Substitutions in a minibinder against a HIT family protein

The target was a histidine triad (HIT) family protein from Gammaproteobacteria. Its site was largely hydrophobic, made up of an exposed strand, neighboring strands and loops, and one face of a helix.

Target sequence: MFALDPRLEQDTLLLGDFPLSHLLLMNDARYPWFILVPRREDVTELFQLDVDDQQVLWREATLLAEVLKDTFRADKMNVANLGNVVSQLHMHVIVRRRGDDAWPGPVLS

Starting binder, 74 residues: MPYFRFKFFEDGDAIFYYKDENGEKKYLTFKEIQTNTSSPIDVLKKSLKKNGKLSEETIQIIVDVVIALIKYFS

This is the structural model for those sequences.
Amino acid sequence: MFALDPRLEQDTLLLGDFPLSHLLLMNDARYPWFILVPRREDVTELFQLDVDDQQVLWREATLLAEVLKDTFRADKMNVANLGNVVSQLHMHVIVRRRGDDAWPGPVLS
Amino acid sequence: MPYFRFKFFEDGDAIFYYKDENGEKKYLTFKEIQTNTSSPIDVLKKSLKKNGKLSEETIQIIVDVVIALIKYFS
């Protein structure tokens, strides 16, 4: 049964569900910072999702990025997978503005 | 536990789920929210403020995203 990693759950607020992914909001007011977590067991890498799920995840990410860019009048959207701390597969979708705390560097470093 | 939740369906329809001030579960389609009421958004804001751990800035981010998703799927 799928379960969200406790470290992701601790640091975020669950906003709702897309067809594949949980949509989480990161508890960091410096950036509107969202996370998509595909609801699939034992998945830590993108290639472990079957091809149809990979396509669904990408559609959810691009839809979210478009909505967020318009909503927050972002200069850029950052979309990334890392996973060096929490290995459960999760995709960051982060609103960036010129002059934000990390600009032009990535938020995740 | 979240005081509200949205759910999107593959056909493009979506629902918004929340609990009112009496703890009763309510849901609205996105079309119903758009046509004539600010009440579900007001209930959402009150619910988020009761959390006590969310800043006004975070509450506004959440509200803005919910409204934007509702508009996108309309």
């Amino acid at each position: 049964m799928f379960a969200l990693d406790p470290r992701l759950e601790q640091d975020t607020l669950l906003l709702g569900d897309f067809p594949l992914s949980h949509l989480l909001l990161m508890n960091d007011a410096r950036y509107p910072w969202f996370i998509l977590v595909p609801r699939r067991e034992d998945v830590t890498e993108l290639f472990q999702l079957d091809v149809d799920d990979q396509q669904v995840l990408w559609r959810e990410a691009t839809l979210l990025a478009e909505v967020l860019k318009d909503t927050f009048r972002a200069d850029k959207m950052n979309v990334a997978n890392l996973g060096n701390v929490v290995s459960q597969l999760h995709m960051h979708v982060i609103v960036r503005r010129r002059g934000d705390d990390a600009w032009p560097g990535p938020v995740l470093s | 536990m979240p005081y509200f939740r949205f759910k999107f369906f593959e056909d493009g329809d979506a629902i918004f789920y929340y609990k009112d001030e009496n703890g009763e579960k309510k849901y609205l389609t996105f079309k119903e929210i758009q046509t004539n009421t600010s009440s579900p958004i007001d209930v959402l804001k009150k619910s988020l403020k009761k959390n006590g751990k969310l800043s006004e800035e975070t509450i506004q981010i959440i509200v803005d995203v919910v409204i934007a998703l509702i508009k996108y799927f309309s």

The binder's first strand paired with the backbone of target Leu15 and Asp17, while its third helix lay across the hydrophobic surface. All structures, gains and losses described here were computational estimates. Each round modified the baseline, the best design up to that point. Below, substitutions belong to the binder, and three-letter names to the target unless stated otherwise.

Round 1 changed lysine 7 to arginine in the first strand and leucine 69 to alanine in the third helix. The old residues grazed Asp17 and Val67, respectively. The predicted consequence for complex formation was a large loss. No reliable binding arrangement emerged, which such marginal contacts did little to explain.

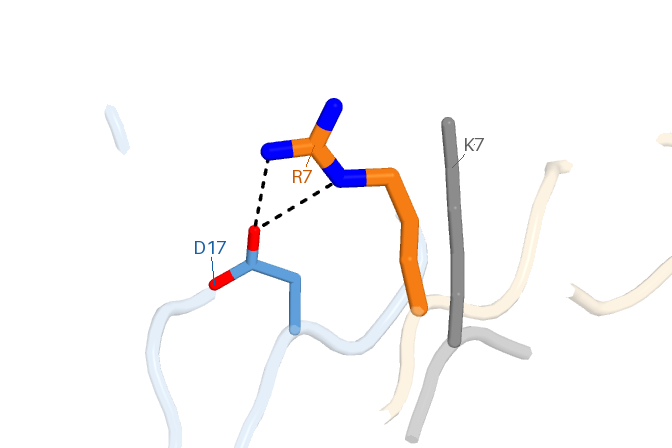
Lysine 7 to arginine near Asp17, with the old side chain gray, the new one orange and target residues blue. Each close-up shows one of several predicted models, with close polar atoms joined by dashes; the text follows the consensus of the predictions, so the two can differ.

Round 2 changed arginine 5 to isoleucine, phenylalanine 6 to valine and isoleucine 61 to phenylalanine. The arginine touched Leu14 and formed a salt bridge with Asp17, the phenylalanine covered Leu15, Gly16 and Leu23, and the isoleucine met Leu25 and Phe72. The set was predicted to be strongly detrimental to binding. The binder could not be placed confidently, perhaps because a charge pair vanished while the helix gained bulk.

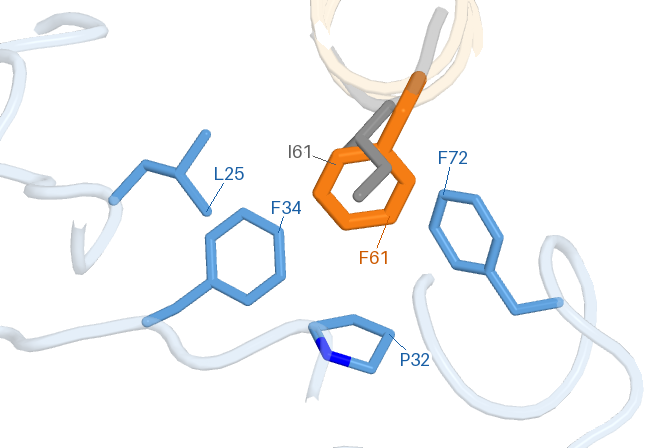
Isoleucine 61 to phenylalanine among Leu25, Pro32, Phe34 and Phe72.

Round 3 changed phenylalanine 6 to tyrosine, glutamate 57 to valine and phenylalanine 73 to leucine. Position 6 lay on the target strand, while in the helix 57 brushed Ala29 and 73 contacted Leu63. Modelled association deteriorated sharply, leaving no dependable complex. A hydroxyl beside Leu15 and Leu23 may have been costly, though it was not tested alone.

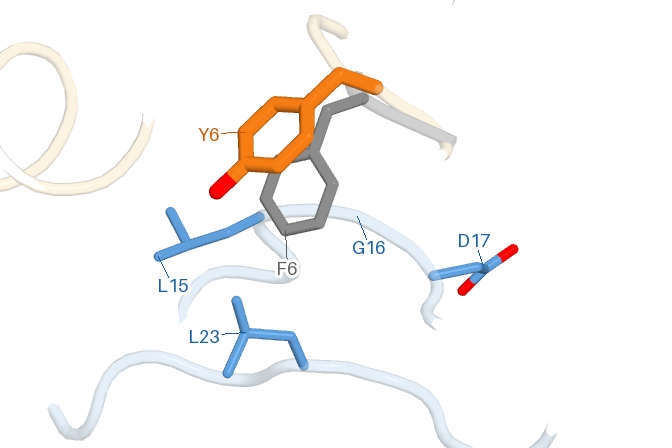
Phenylalanine 6 to tyrosine beside Leu15, Gly16, Asp17 and Leu23.

Round 4 changed phenylalanine 6 to arginine, lysine 7 to arginine and phenylalanine 8 to isoleucine. Both phenylalanines made backbone hydrogen bonds to the target strand, and the second also leaned on Phe18. Against the baseline, the computed outcome was a large loss, again without a credible complex. Putting a charge on a hydrophobic patch while removing both rings was a plausible cause.

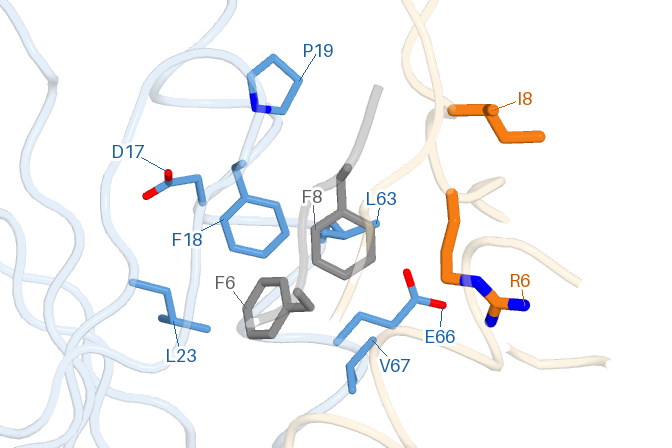
Phenylalanine 6 to arginine and phenylalanine 8 to isoleucine, overlaid on the baseline pose near Asp17, Phe18, Pro19 and Leu23.

Round 5 changed methionine 1 to asparagine and threonine 58 to leucine. The terminal methionine had no stable contact, and the threonine, in the third helix, only skimmed Leu25. The predicted consequence was a gain, and this variant became the baseline. The leucine settled against Leu25 and Asn27, while the asparagine remained unengaged. A longer nonpolar side chain probably filled space that threonine had left open.

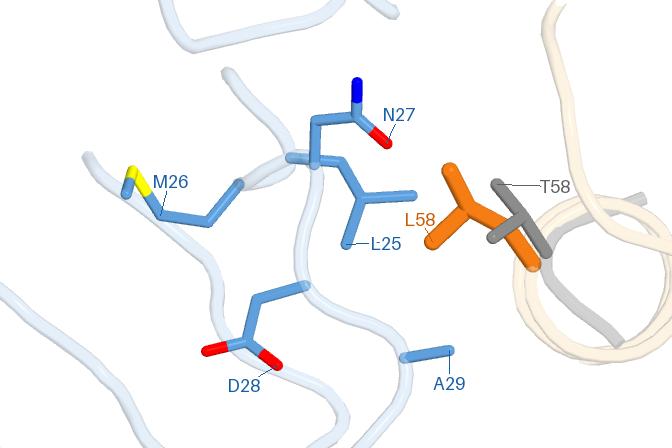
Threonine 58 to leucine beside the target segment from Leu25 to Ala29.

Round 6 changed phenylalanine 6 to leucine and lysine 7 to leucine. The ring had covered Leu15, Gly16 and Leu23, and the lysine had scarcely reached Asp17. The pair was predicted to benefit binding and was carried forward. Position 6 kept its backbone hydrogen bonds but gave up its packing, while 7 now rested against Asp17. Binder Arg5 also met Gly16, and binder Leu69 met Val67. The smaller residue at 6 may have let the binder seat more comfortably.

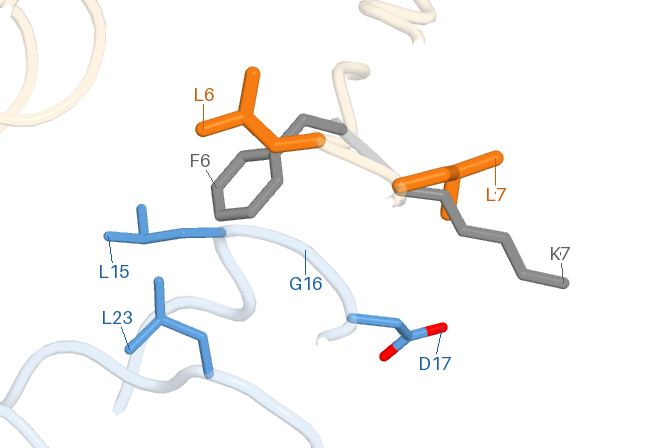
Phenylalanine 6 to leucine and lysine 7 to leucine along Leu15, Gly16, Asp17 and Leu23.

Round 7 changed phenylalanine 4 to tyrosine and isoleucine 61 to methionine. The first sat on Leu15, and the second among Leu25, Pro32 and Phe72. Modelled association worsened greatly. Tyrosine retained Leu15, but methionine kept only Phe72, and binder Asp64 lost its contact with that ring. Branched isoleucine probably fitted this hollow better than a flexible chain did.

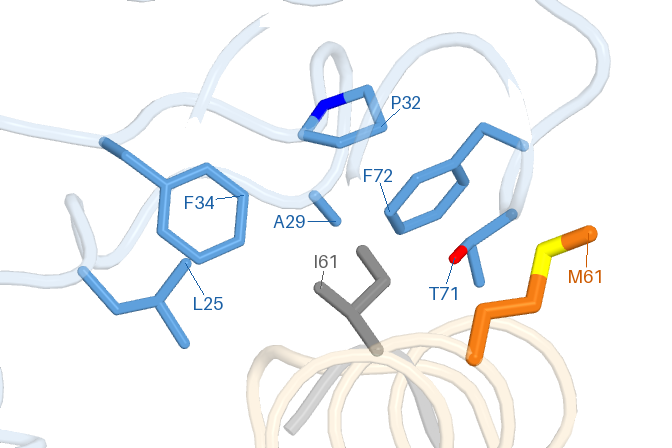
Isoleucine 61 to methionine near Leu25, Pro32, Phe34 and Phe72.

Round 8 changed glutamate 57, at the fringe of Ala29, to tryptophan, and isoleucine 61, in that same hollow, to serine. The computed outcome was a large loss. Both new residues touched Phe72, but binder Leu58 left Leu25, Asn27 and Ala29 for Pro32. New contacts elsewhere, including a hydrogen bond to Asn27, apparently could not replace the hydrophobic fit around Leu25.

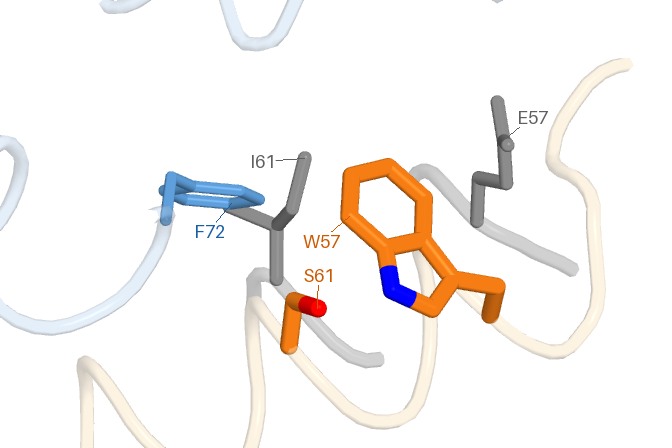
Isoleucine 61 to serine and glutamate 57 to tryptophan near Phe72, with the old binder overlaid on the new pose.

Round 9 changed aspartate 42 to glutamate, leucine 58 to threonine and valine 65 to glycine. The aspartate, in the second helix, lay outside the interface; the leucine contacted Leu25, Asn27 and Ala29, and the valine met Phe34. The predicted consequence was a large loss, with no trustworthy placement. Less nonpolar surface, and a glycine that could loosen the helix, were possible reasons.

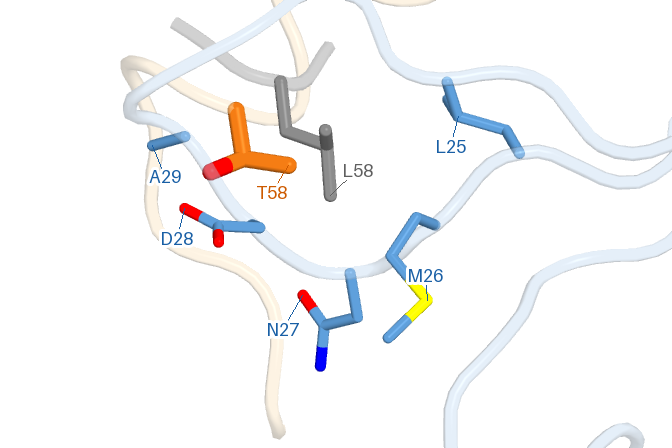
Leucine 58 to threonine beside Leu25, Asn27 and Ala29.

Round 10 changed leucine 6, in the paired strand, to aspartate, and tyrosine 72, which lay against Leu63 and Val67, to phenylalanine. The pair was expected to be highly detrimental to binding, and no convincing complex formed. Aspartate favors strands poorly and would sit near the like-charged Asp17, although the missing tyrosine hydroxyl could also have mattered.

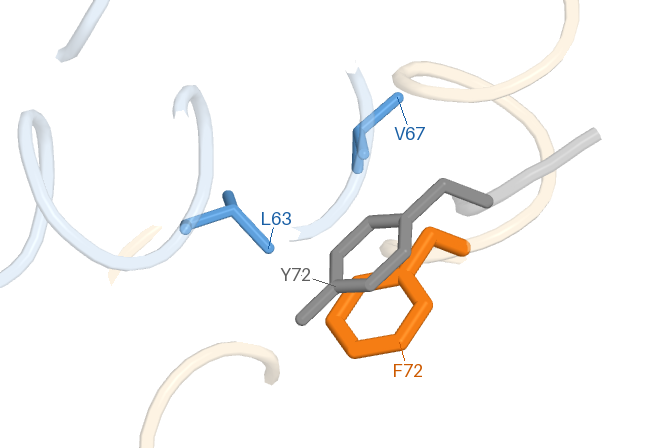
Tyrosine 72 to phenylalanine beside Leu63 and Val67.

Round 11 changed leucine 6 to phenylalanine, leucine 7 to isoleucine and isoleucine 67 to methionine. Position 6 hydrogen-bonded to Leu15 and Asp17, 7 touched Asp17, and 67 had no lasting contact. Association deteriorated markedly in the model. The binder shifted, position 7 disengaged, and the backbone bonds from 6 to Leu15 and from 8 to Asp17 disappeared, suggesting that disturbed strand pairing was responsible.

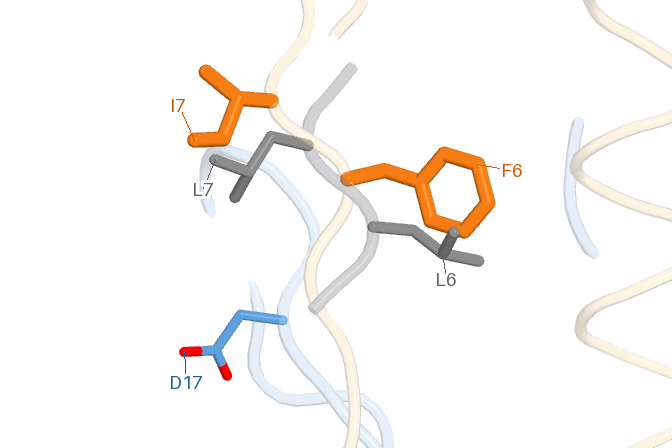
Leucine 6 to phenylalanine and leucine 7 to isoleucine near Asp17, with the old binder overlaid on the new pose.

Round 12 changed leucine 6 to phenylalanine and leucine 58 to threonine, restoring starting residues against the target strand and Leu25, respectively. The computed binding outcome was a large loss. Position 6 kept its backbone bonds, but threonine only grazed Leu25 and Ala29, consistent with the earlier inference that leucine filled this space better.

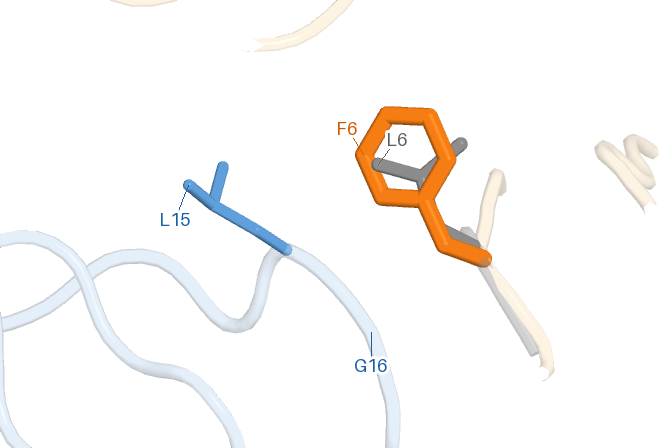
Leucine 6 to phenylalanine beside Leu15 and Gly16.

Round 13 changed tyrosine 72 to leucine and phenylalanine 73 to lysine. These rings at the helix end both contacted Leu63, with the first also reaching Val67 and the second Phe18. The predicted consequence was a large loss, and the binder's position became uncertain. This nonpolar patch probably suited broad rings better than a smaller side chain and a charge.

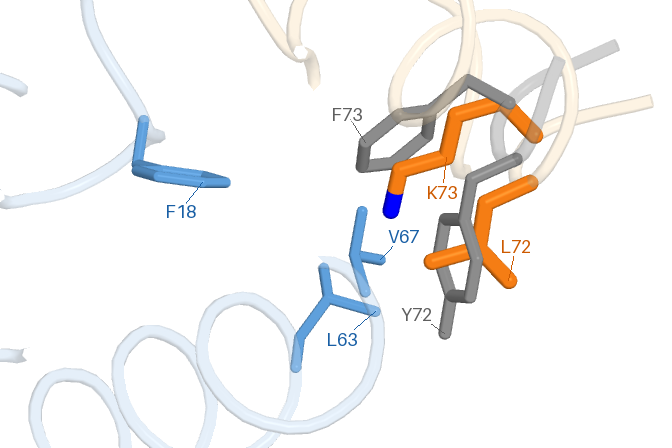
Tyrosine 72 to leucine and phenylalanine 73 to lysine near Phe18, Leu63 and Val67.

Round 14 changed glutamate 10, in a loop against Pro19, to lysine, and leucine 69, against Val67, to alanine. The pair was predicted to harm binding severely and gave no reliable complex. Alanine 69 had also appeared in round 1, hinting that the leucine supported the interface or the binder's fold, but the charge reversal could not be excluded.

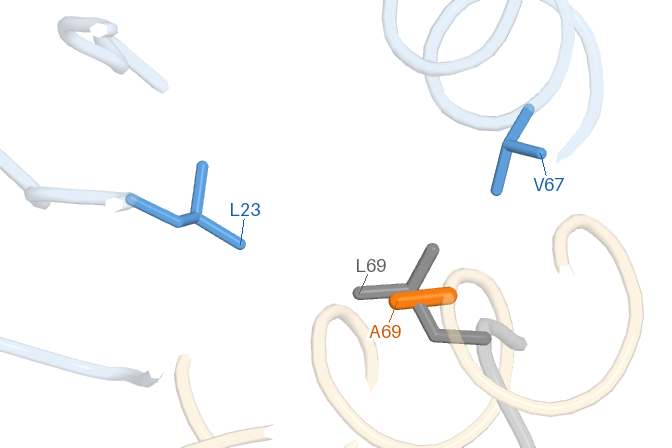
Leucine 69 to alanine near Leu23 and Val67, overlaid on the baseline pose.

Round 15 changed phenylalanine 4, which covered Leu15, to glutamine, and leucine 6, which bonded to the target backbone, to phenylalanine. Modelled association deteriorated. Glutamine merely brushed Leu14, and the backbone bond to Asp17 passed from positions 6 and 8 to 7. Binder Phe9 took over Phe18 and Pro19, suggesting that the strand had slipped into a less favorable alignment.

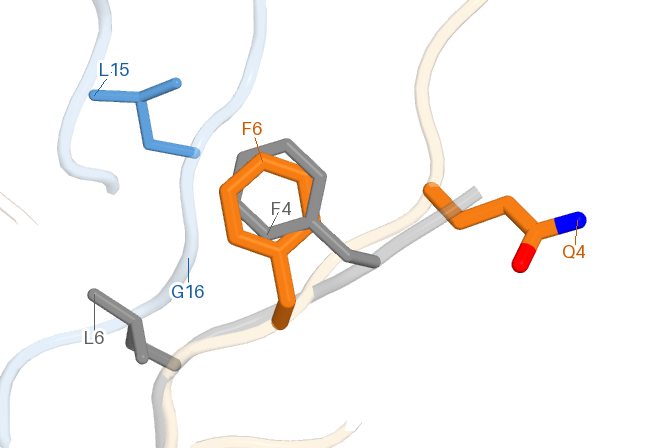
Leucine 6 to phenylalanine and phenylalanine 4 to glutamine near Leu15 and Gly16.

Round 16 changed leucine 7 to isoleucine, valine 65 to alanine and alanine 68 to glycine. The old residues contacted Asp17, Phe34 and Thr71, respectively. The computed outcome was a gain, giving a new baseline. Alanine 65 met both Phe34 and Phe72, while positions 7 and 68 touched the target only lightly. Binder Ile61 reached Ala29, and binder Asn1 contacted Leu13 and hydrogen-bonded to the Leu14 backbone. Smaller side chains may have let the helix nestle closer, though no substitution could be credited individually.

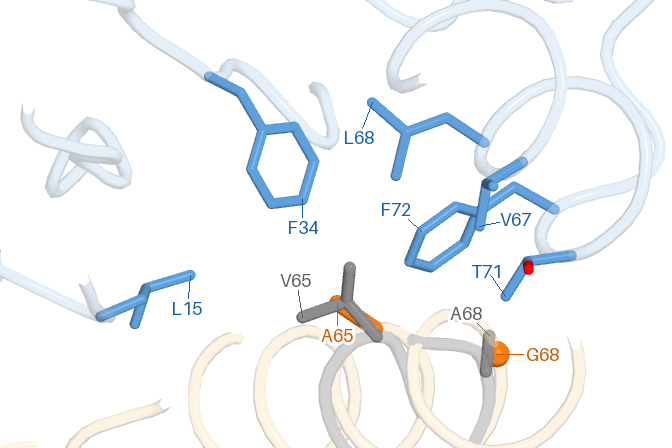
Valine 65 to alanine and alanine 68 to glycine near Phe34, Val67, Thr71 and Phe72.

Round 17 changed leucine 6, in the paired strand, to phenylalanine, and threonine 35, away from the target in the first helix, to lysine. The predicted consequence was a loss. The backbone bonds persisted and lysine made no stable contact, so the contacts offered no explanation, although position 6 was the likelier cause.

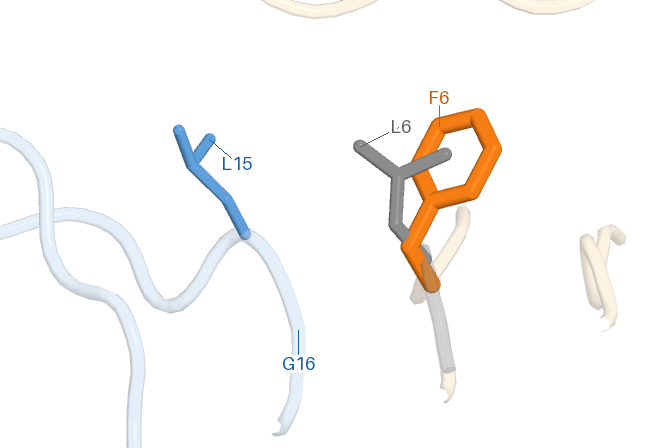
Leucine 6 to phenylalanine next to Leu15 and Gly16.

Round 18 changed glutamate 57, which skimmed Ala29, to lysine, and isoleucine 62, which contacted Leu13 and Leu25, to valine. The pair was predicted to be about neutral for binding and was not retained. Lysine rested on Ala29, and valine traded Leu13 for Leu15 while keeping Leu25, apparently an even exchange.

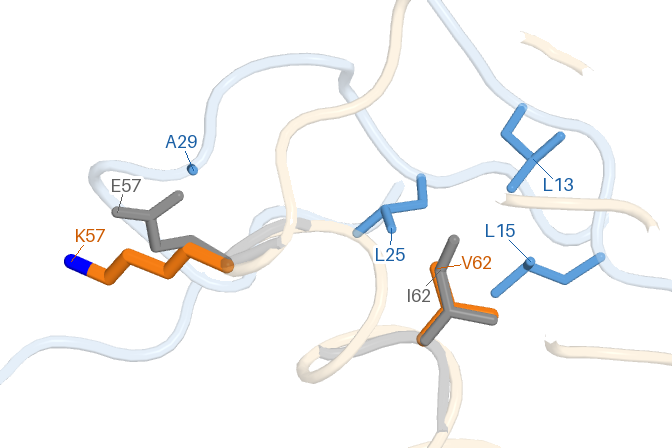
Isoleucine 62 to valine and glutamate 57 to lysine near Leu13, Leu15, Leu25 and Ala29.

Round 19 changed leucine 6, bonded to Leu15 and Asp17, to phenylalanine, and isoleucine 62, against Leu13 and Leu25, to valine. Modelled association weakened. The backbone bonds survived, but valine contacted only Leu15. Since this valine had been tolerated in round 18, albeit with a different partner, suspicion again fell on phenylalanine 6.

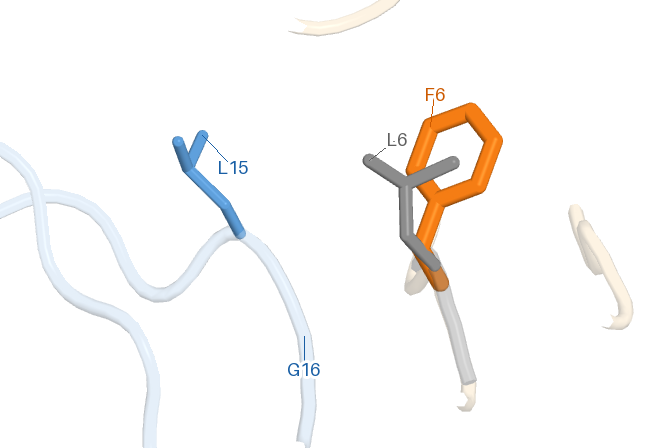
Leucine 6 to phenylalanine alongside Leu15 and Gly16.

The best design was that of round 16, which had a confidently modelled interface and was predicted to bind far better than the start. It carried binder Asn1, Leu6, Ile7, Leu58, Ala65 and Gly68.

Final sequence: NPYFRLIFFEDGDAIFYYKDENGEKKYLTFKEIQTNTSSPIDVLKKSLKKNGKLSEELIQIIVDAVIGLIKYFS

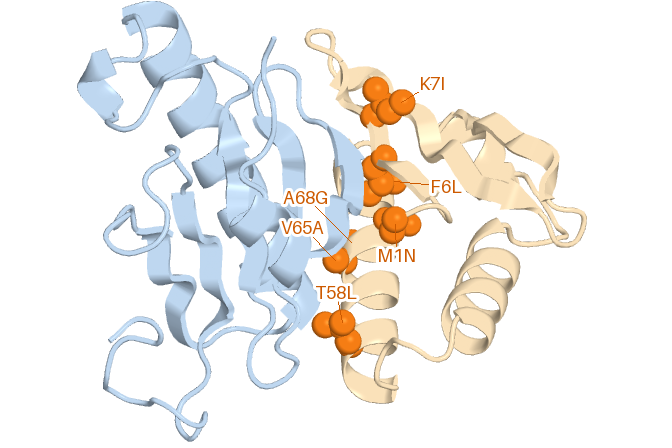
The final complex, with the target pale blue, the binder pale orange and side chains that differ from the start as orange spheres.

The predictions favored a binder strand whose positions 6 and 8 paired with the backbone of Leu15 and Asp17, with leucine at 6 and phenylalanines at 4 and 8 covering Leu15 and Phe18. In the helix, they favored branched hydrophobic residues at 58, 61 and 62 around Leu25, small residues at 65 and 68 facing Phe34, Thr71 and Phe72, leucine at 69 against Val67, and aromatic rings at 72 and 73 over Leu63. They disfavored variants with a ring or charge in place of leucine 6, threonine at 58, a replacement for isoleucine 61, glycine at 65, alanine at 69 or altered rings at the helix end. Because substitutions always came in groups, each preference remained an inference.